Mutating an antibody Fv against a single-stranded DNA-binding protein

The starting design was an antibody Fv for which no reliable placement was found on the target, a single-stranded DNA-binding protein from Synechococcales (possibly one domain of it). All structures and binding effects described here were computed, not observed.

Target: MTASITLVGRAATPLAAVFYESGSVRVTFAVTINRRRFGGPSEPFFLELWGKPAQRAHDEVQLGALIGVVGDLRMQDGKPWILVDRLEVLCAPCSDAAEVA

Starting design: VH: EVQLVESGGGLVQPGGSLRLSCAASGFDLSLFAIHWVRQAPGKGLEWVAYIWLVFDYTYYADSVKGRFTISADTSKNTAYLQMNSLRAEDTAVYYCARVAELGLILDDGGLGFAYWGQGTLVTVSS VL: DIQMTQSPSSLSASVGDRVTITCRASQSIDDDLAWYQQKPGKAPKLLIYSASSLQSGVPSRFSGSRSGTDFTLTISSLQPEDFATYYCQQDYDDSLTFGQGTKVEIK

A model of the two together, with the target as the first chain:
Amino acid sequence: MTASITLVGRAATPLAAVFYESGSVRVTFAVTINRRRFGGPSEPFFLELWGKPAQRAHDEVQLGALIGVVGDLRMQDGKPWILVDRLEVLCAPCSDAAEVA
Amino acid sequence: EVQLVESGGGLVQPGGSLRLSCAASGFDLSLFAIHWVRQAPGKGLEWVAYIWLVFDYTYYADSVKGRFTISADTSKNTAYLQMNSLRAEDTAVYYCARVAELGLILDDGGLGFAYWGQGTLVTVSS
Amino acid sequence: DIQMTQSPSSLSASVGDRVTITCRASQSIDDDLAWYQQKPGKAPKLLIYSASSLQSGVPSRFSGSRSGTDFTLTISSLQPEDFATYYCQQDYDDSLTFGQGTKVEIK
């Protein structure tokens, strides 16, 4: 069972890409959101991307970039995972994230 | 179909304990914040607590902090409100509630509760 | 906690009237406000979310607006089924709060 989710957050880890013999590309990384609730920045969402979205993420997403994500949220091995349908880079990483507030 | 069903209400003496259940169907309870909201007879709505399992978050209203504990069991898709040291002012209908599936769920407030159970009555009386 | 001061506490109106209910937040809460309708013996029903967005299935005579920390629910032409109690609710913080409610009665 899954739930549709749209979020805006910052890339919190480097992107890990795996290239398969089939020609498929899988990209994984984490994103955090800045929020007032839940004690501020908290546990990351783990993103899984395949194919076109994975290639775009591998090419475009830098650590700390502000991104918009649309996908399906699921619990996998006790952790929140999103199977990403769409990803957009909204802003390149800021030199000082605290100043952007 | 998203549904929430509360159970476990009843009559209890002051100082007693009671556990409420919120059984969820049509969605994975662990992915959404599940809220408890209560309404004393003839009074307004009062938020009580929420749990958001996927983030291991719980928060409580000051009026119940230290006396109530919210938890959930993912294998039963059910949230629980353990109420201890009950007082007369805890007498209310207790609802569980969840936001709608709107496009932007996190860090976007004011979404409101689109899904409510029918409520379960807790009466604390000598 | 963020206080939500709702006014009036009650009002009497006739079918066809324009009705306005106000909630004031004790601090800025952006658009993090919802409006509910509740009839006796029933759970609340969501009307407006994010201060001004109409929930699916809610008649267009309901609208919400914000001016600073003042939030307004408007019913443009009151219908018989609109006699109910209305609540605002903020979730800007983790400690959610409701207004005390406004009862709309037949004049």

Numbering runs sequentially along each chain, not by an antibody scheme. Binder residues carry VH or VL; unprefixed residues belong to the target.

Candidate 1. Given F to Q at VH position 27 (CDR-H1) and D to L at VL position 94 (CDR-L3), this candidate was expected to fall short of the starting design in binding. Neither had a dependable pose, so contacts offered no explanation.

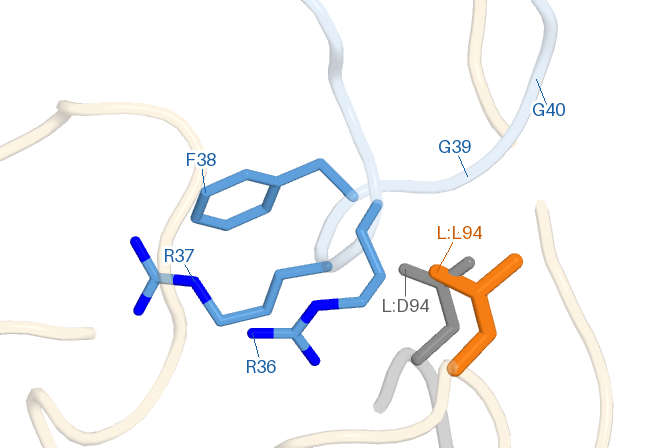
VL D to L at position 94 with target R36 to G40, the old side chain in gray, the new in orange and the target's residues in blue. Dashes in these pictures mark polar contacts in a single prediction; the text follows the consensus of the predictions, so the two can differ.

Candidate 2. With V to L at VH position 54 and F to Y at VH position 55, both in CDR-H2, the binder was predicted to underperform the starting design. Its placement remained uncertain, leaving the cause unknown.

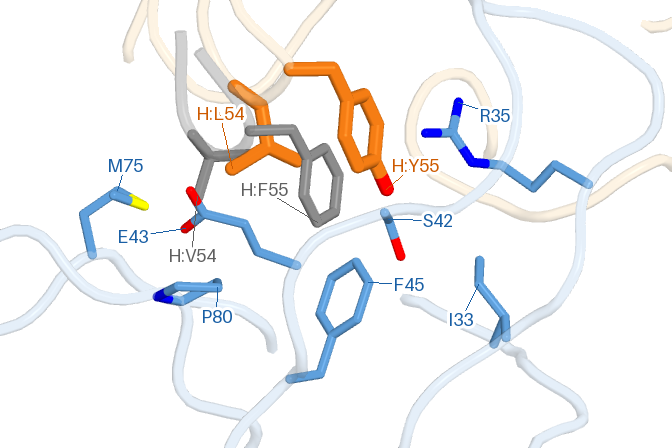
VH V to L at position 54 and F to Y at 55, with target I33, F45 and P80.

Candidate 3. With E to R at VH position 101 (CDR-H3) and S to P at VL position 95 (CDR-L3), predicted affinity was higher, and this became the working design. Neither new residue touched the target consistently. Altered charge or a stiffer loop may have helped indirectly, but the mutations were not separated.

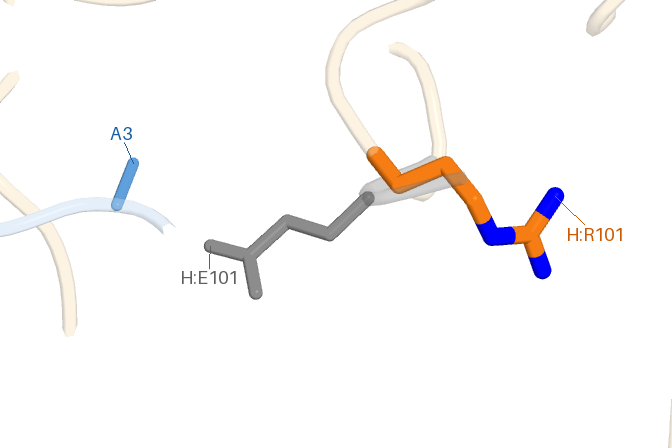
VH E to R at position 101, with target A3.

Candidate 4. I to K at VH position 105 (CDR-H3) hindered modelled binding. VH I105 had grazed I33; the lysine grazed I33, N34 and R35. VH W52 gained contact with F38 and VH D107 with R37, but VH V54 left F45, VH F55 left F38, and VL D91 lost its backbone hydrogen bond to R37. A positive charge plausibly suited this arginine-rich stretch poorly.

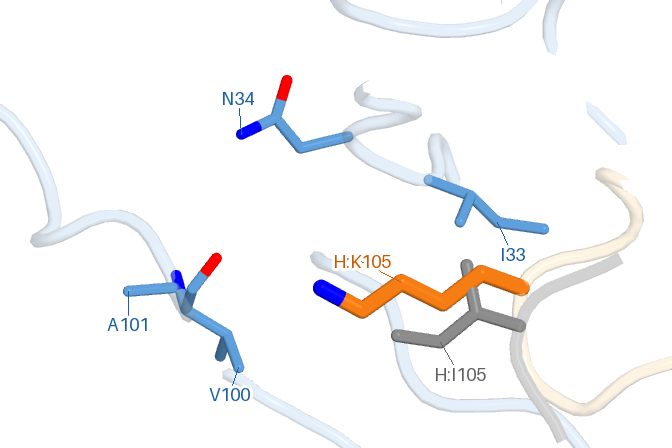
VH I to K at position 105, with target I33 and N34.

Candidate 5. After G to V at VH position 103 (CDR-H3), computed binding improved greatly, and the mutation was kept. Like the glycine, valine only brushed T6. However, VH L102 gained a backbone-to-backbone hydrogen bond with T6, VH W52 packed against F38 and VH F55 against I33, while VH L31 left T2, A3 and R74. Valine favors extended backbones and may have shaped the loop for pairing with the target's strand.

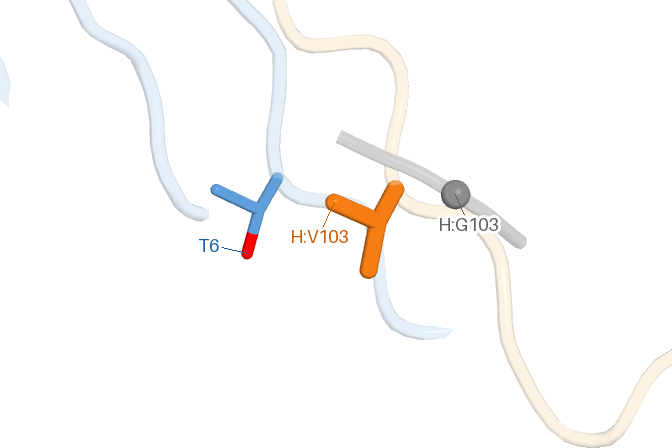
VH G to V at position 103, with target T6.

Candidate 6. Given S to T at VH position 30 (CDR-H1), the expectation was diminished binding. Both residues made only glancing contact with M75, so the contacts did not explain the cost of the extra methyl group.

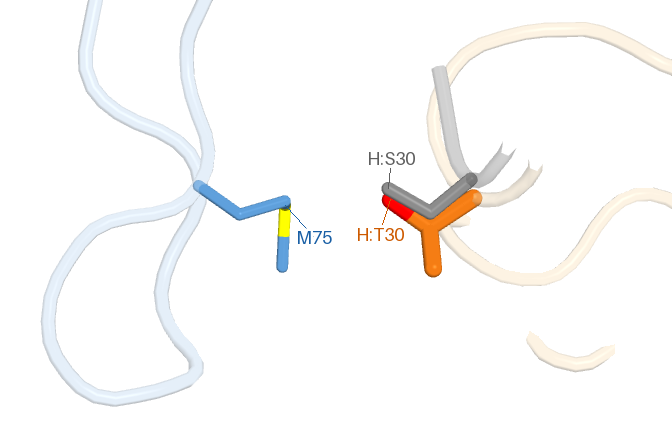
VH S to T at position 30, with target M75.

Candidate 7. With D to E at VL position 93 (CDR-L3), the candidate was expected to roughly equal the working design, which stayed unchanged. Aspartate had skimmed R36 and R37; glutamate skimmed only R37, and VH L106 gained a backbone hydrogen bond to R35. Either acid seemed acceptable at this peripheral position.

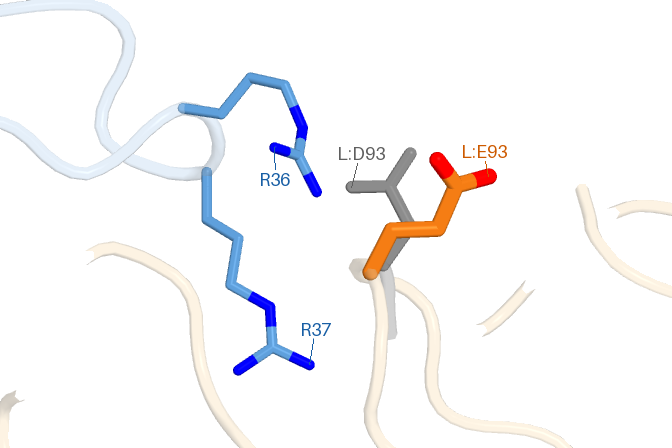
VL D to E at position 93, with target R36 and R37.

Candidate 8. With L to V at VH position 102, the binder was predicted to underperform the working design. Valine retained the packing against I5 and backbone pairing with T6, and added pairing with S4. VH L31 also reached R74, and VH L104 reached F45. These gains did not explain the decline; perhaps leucine's longer, differently branched side chain fitted I5 better.

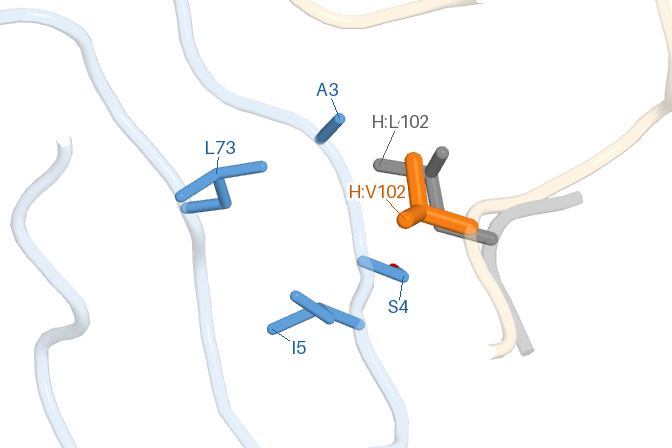
VH L to V at position 102, with target S4 and I5.

Candidate 9. With F to Y at VH position 32 (CDR-H1) and V to I at VH position 54, predicted affinity was about the same, and neither was adopted here. The aromatic ring still rested on A3, and isoleucine, like valine, lay against F45 and P80. Both conservative mutations preserved the nonpolar contacts.

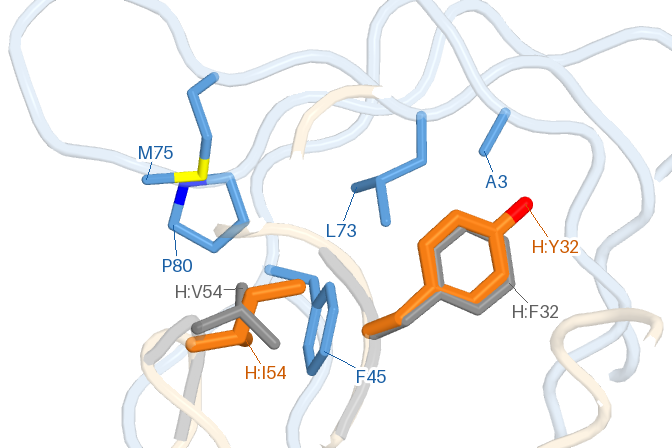
VH F to Y at position 32 and V to I at 54, with target A3, F45 and P80.

Candidate 10. Together, L to W at VH position 31 (CDR-H1) and Y to V at VL position 92 (CDR-L3) severely hindered modelled binding, and no reliable pose remained. VH L31 had nestled against L73 and M75, while VL Y92 had packed against R36 and hydrogen-bonded to it through its backbone. Tryptophan may have been too bulky, though either mutation could have contributed.

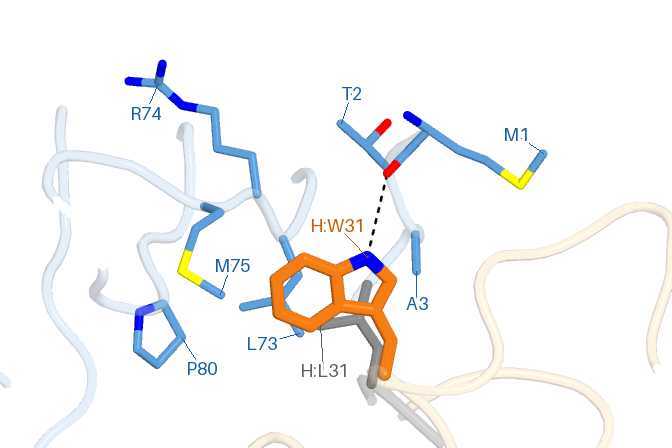
VH L to W at position 31, with target L73 and M75.

Candidate 11. After Y to G at VL position 92, computed binding remained comparable, and the working design was retained. Glycine lost the packing against R36 but kept the backbone hydrogen bond. The ring thus seemed dispensable, which cast more suspicion on the tryptophan in candidate 10, although valine here was never tested alone.

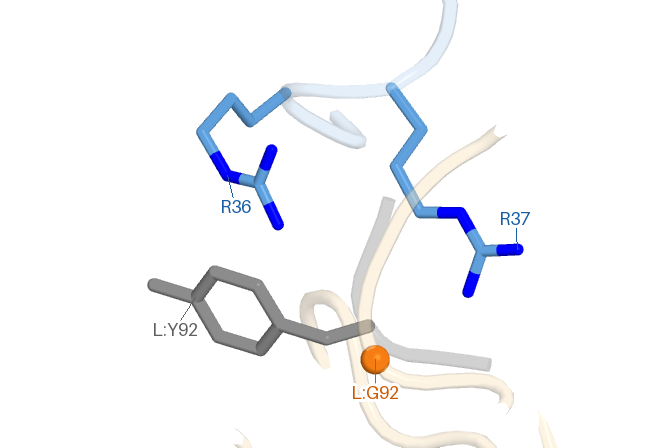
VL Y to G at position 92, with target R36 and R37.

Candidate 12. Given V to F at VH position 54 and D to Q at VH position 107 (CDR-H3), the expectation was sharply diminished binding. The pose became uncertain. VH V54 had sat against F45 and P80; VH D107 had contacted R35 and R36 and hydrogen-bonded to the R36 backbone. Crowding by the new ring, loss of negative charge beside the arginines, or both could have been responsible.

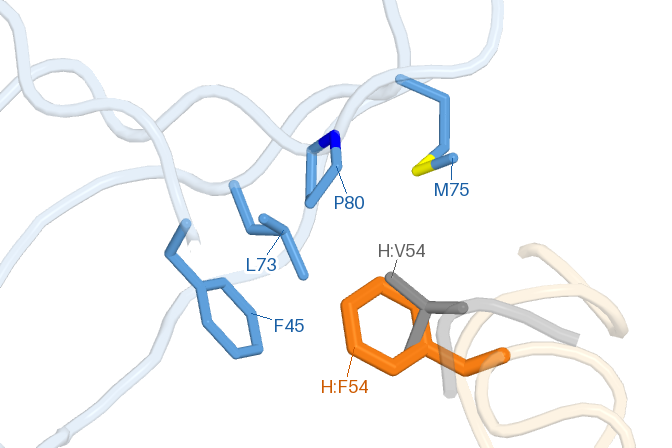
VH V to F at position 54, with target F45 and P80.

Candidate 13. With L to I at VH position 102 and D to H at VL position 94, the candidate was expected to fall far short of the working design in binding. Isoleucine preserved the I5 and T6 contacts, but histidine traded a salt bridge with R37 for packing against F38. VH W52 and VH F55 lost F38, the latter also I33, while CDR-H1 gained contacts with M1, T2 and A3. The lost salt bridge was a plausible cause, though isoleucine, branched like the valine in candidate 8, may have shared the blame.

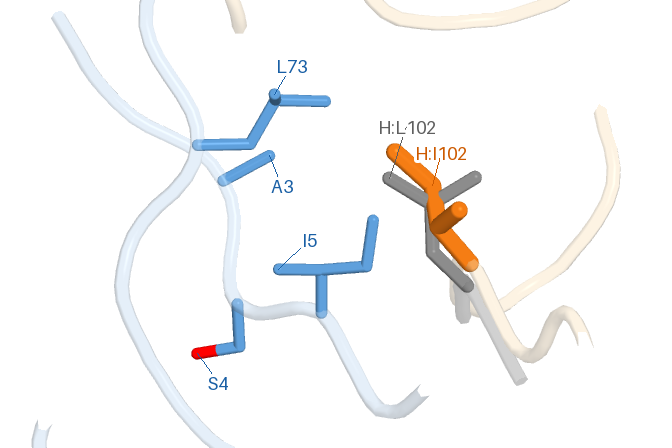
VH L to I at position 102, with target S4 and I5.

Candidate 14. With V to I at VH position 54 and L to F at VH position 106 (CDR-H3), the binder was predicted to outbind the working design, and both were kept. VH I54 held F45 but lost P80. VH L106 had merely brushed V8 and R35, whereas phenylalanine packed against V8 and L66 and made a backbone hydrogen bond to R35. VH L31 gained contact with R74, and VH Y57 and VL Y92 with R37. Fuller coverage of the hydrophobic patch likely helped, though phenylalanine was not tested alone.

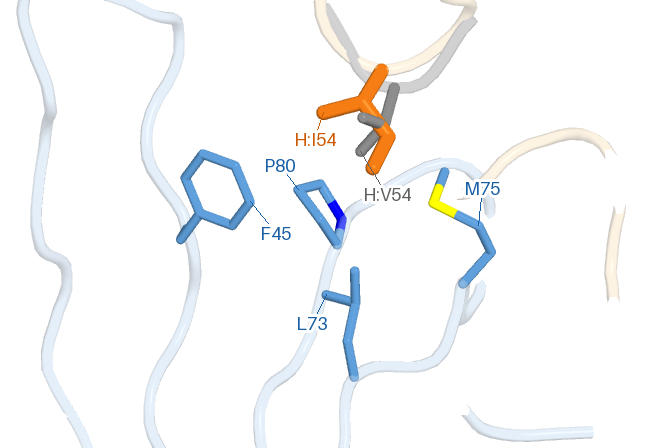
VH V to I at position 54, with target F45 and P80.

Candidate 15. With F to L at VH position 27 and D to L at VH position 107, predicted affinity was far lower. Either residue at VH 27 scarcely reached M1. Leucine at VH 107 only grazed R35, giving up aspartate's packing and its salt bridge and hydrogen bond with R36. VH L31 and VH L104 gained contacts near the target's N-terminus, but VH Y57 left R37, VH I105 left T6 and VH F106 left V8. As in candidate 12, removing the acid was a plausible but unisolated cause.

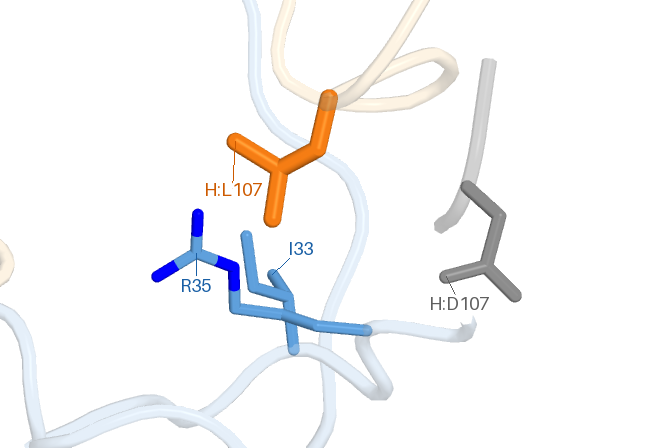
VH D to L at position 107, with target I33 and R35 and the old binder laid onto the new pose.

Candidate 14 was the best overall, with a confidently modelled interface and far better predicted binding than the start. It carried VH V to I at position 54, E to R at 101, G to V at 103 and L to F at 106, plus VL S to P at 95.

Final design: VH: EVQLVESGGGLVQPGGSLRLSCAASGFDLSLFAIHWVRQAPGKGLEWVAYIWLIFDYTYYADSVKGRFTISADTSKNTAYLQMNSLRAEDTAVYYCARVARLVLIFDDGGLGFAYWGQGTLVTVSS VL: DIQMTQSPSSLSASVGDRVTITCRASQSIDDDLAWYQQKPGKAPKLLIYSASSLQSGVPSRFSGSRSGTDFTLTISSLQPEDFATYYCQQDYDDPLTFGQGTKVEIK

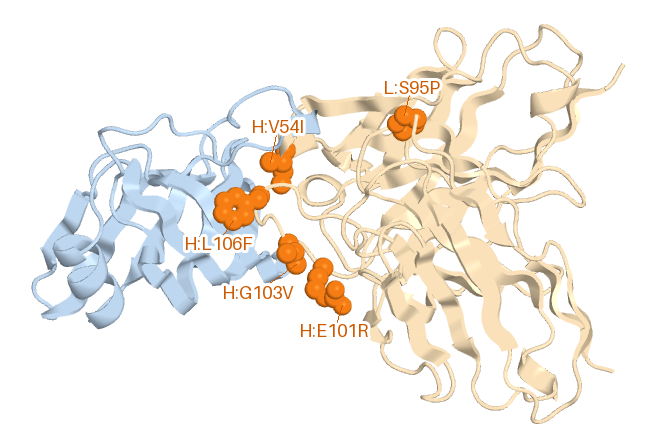
The final complex, with the target pale blue, the binder pale orange and side chains that differ from the start as orange spheres.

The predictions favored a hydrophobic CDR-H3 running along the target's first strand, with the backbones of VH L102 and VH L104 pairing with T6 and V8. They preferred leucine at VH 102 against I5, valine over glycine at VH 103 and isoleucine at VH 105, and probably an aromatic at VH 106 over V8 and L66.

At the basic R35 to R37 stretch, the favored design offered acids, with VH D107 bridging to R36, and VL D91 and VL D94 to R37. VH W52, VH F55 and VH Y57 surrounded F38 with aromatic rings, while medium-sized aliphatics at VH 54 and VH 31 met F45 and L73 to M75, respectively. VH 32, VL 92 and VL 93 appeared more tolerant.

The predictions argued against lysine at VH 105, valine at VH 102 and threonine at VH 30. Less certainly, since these mutations came in pairs, they also disfavored bulky aromatics at VH 31 or VH 54 and removal of the acids at VH 107 or VL 94.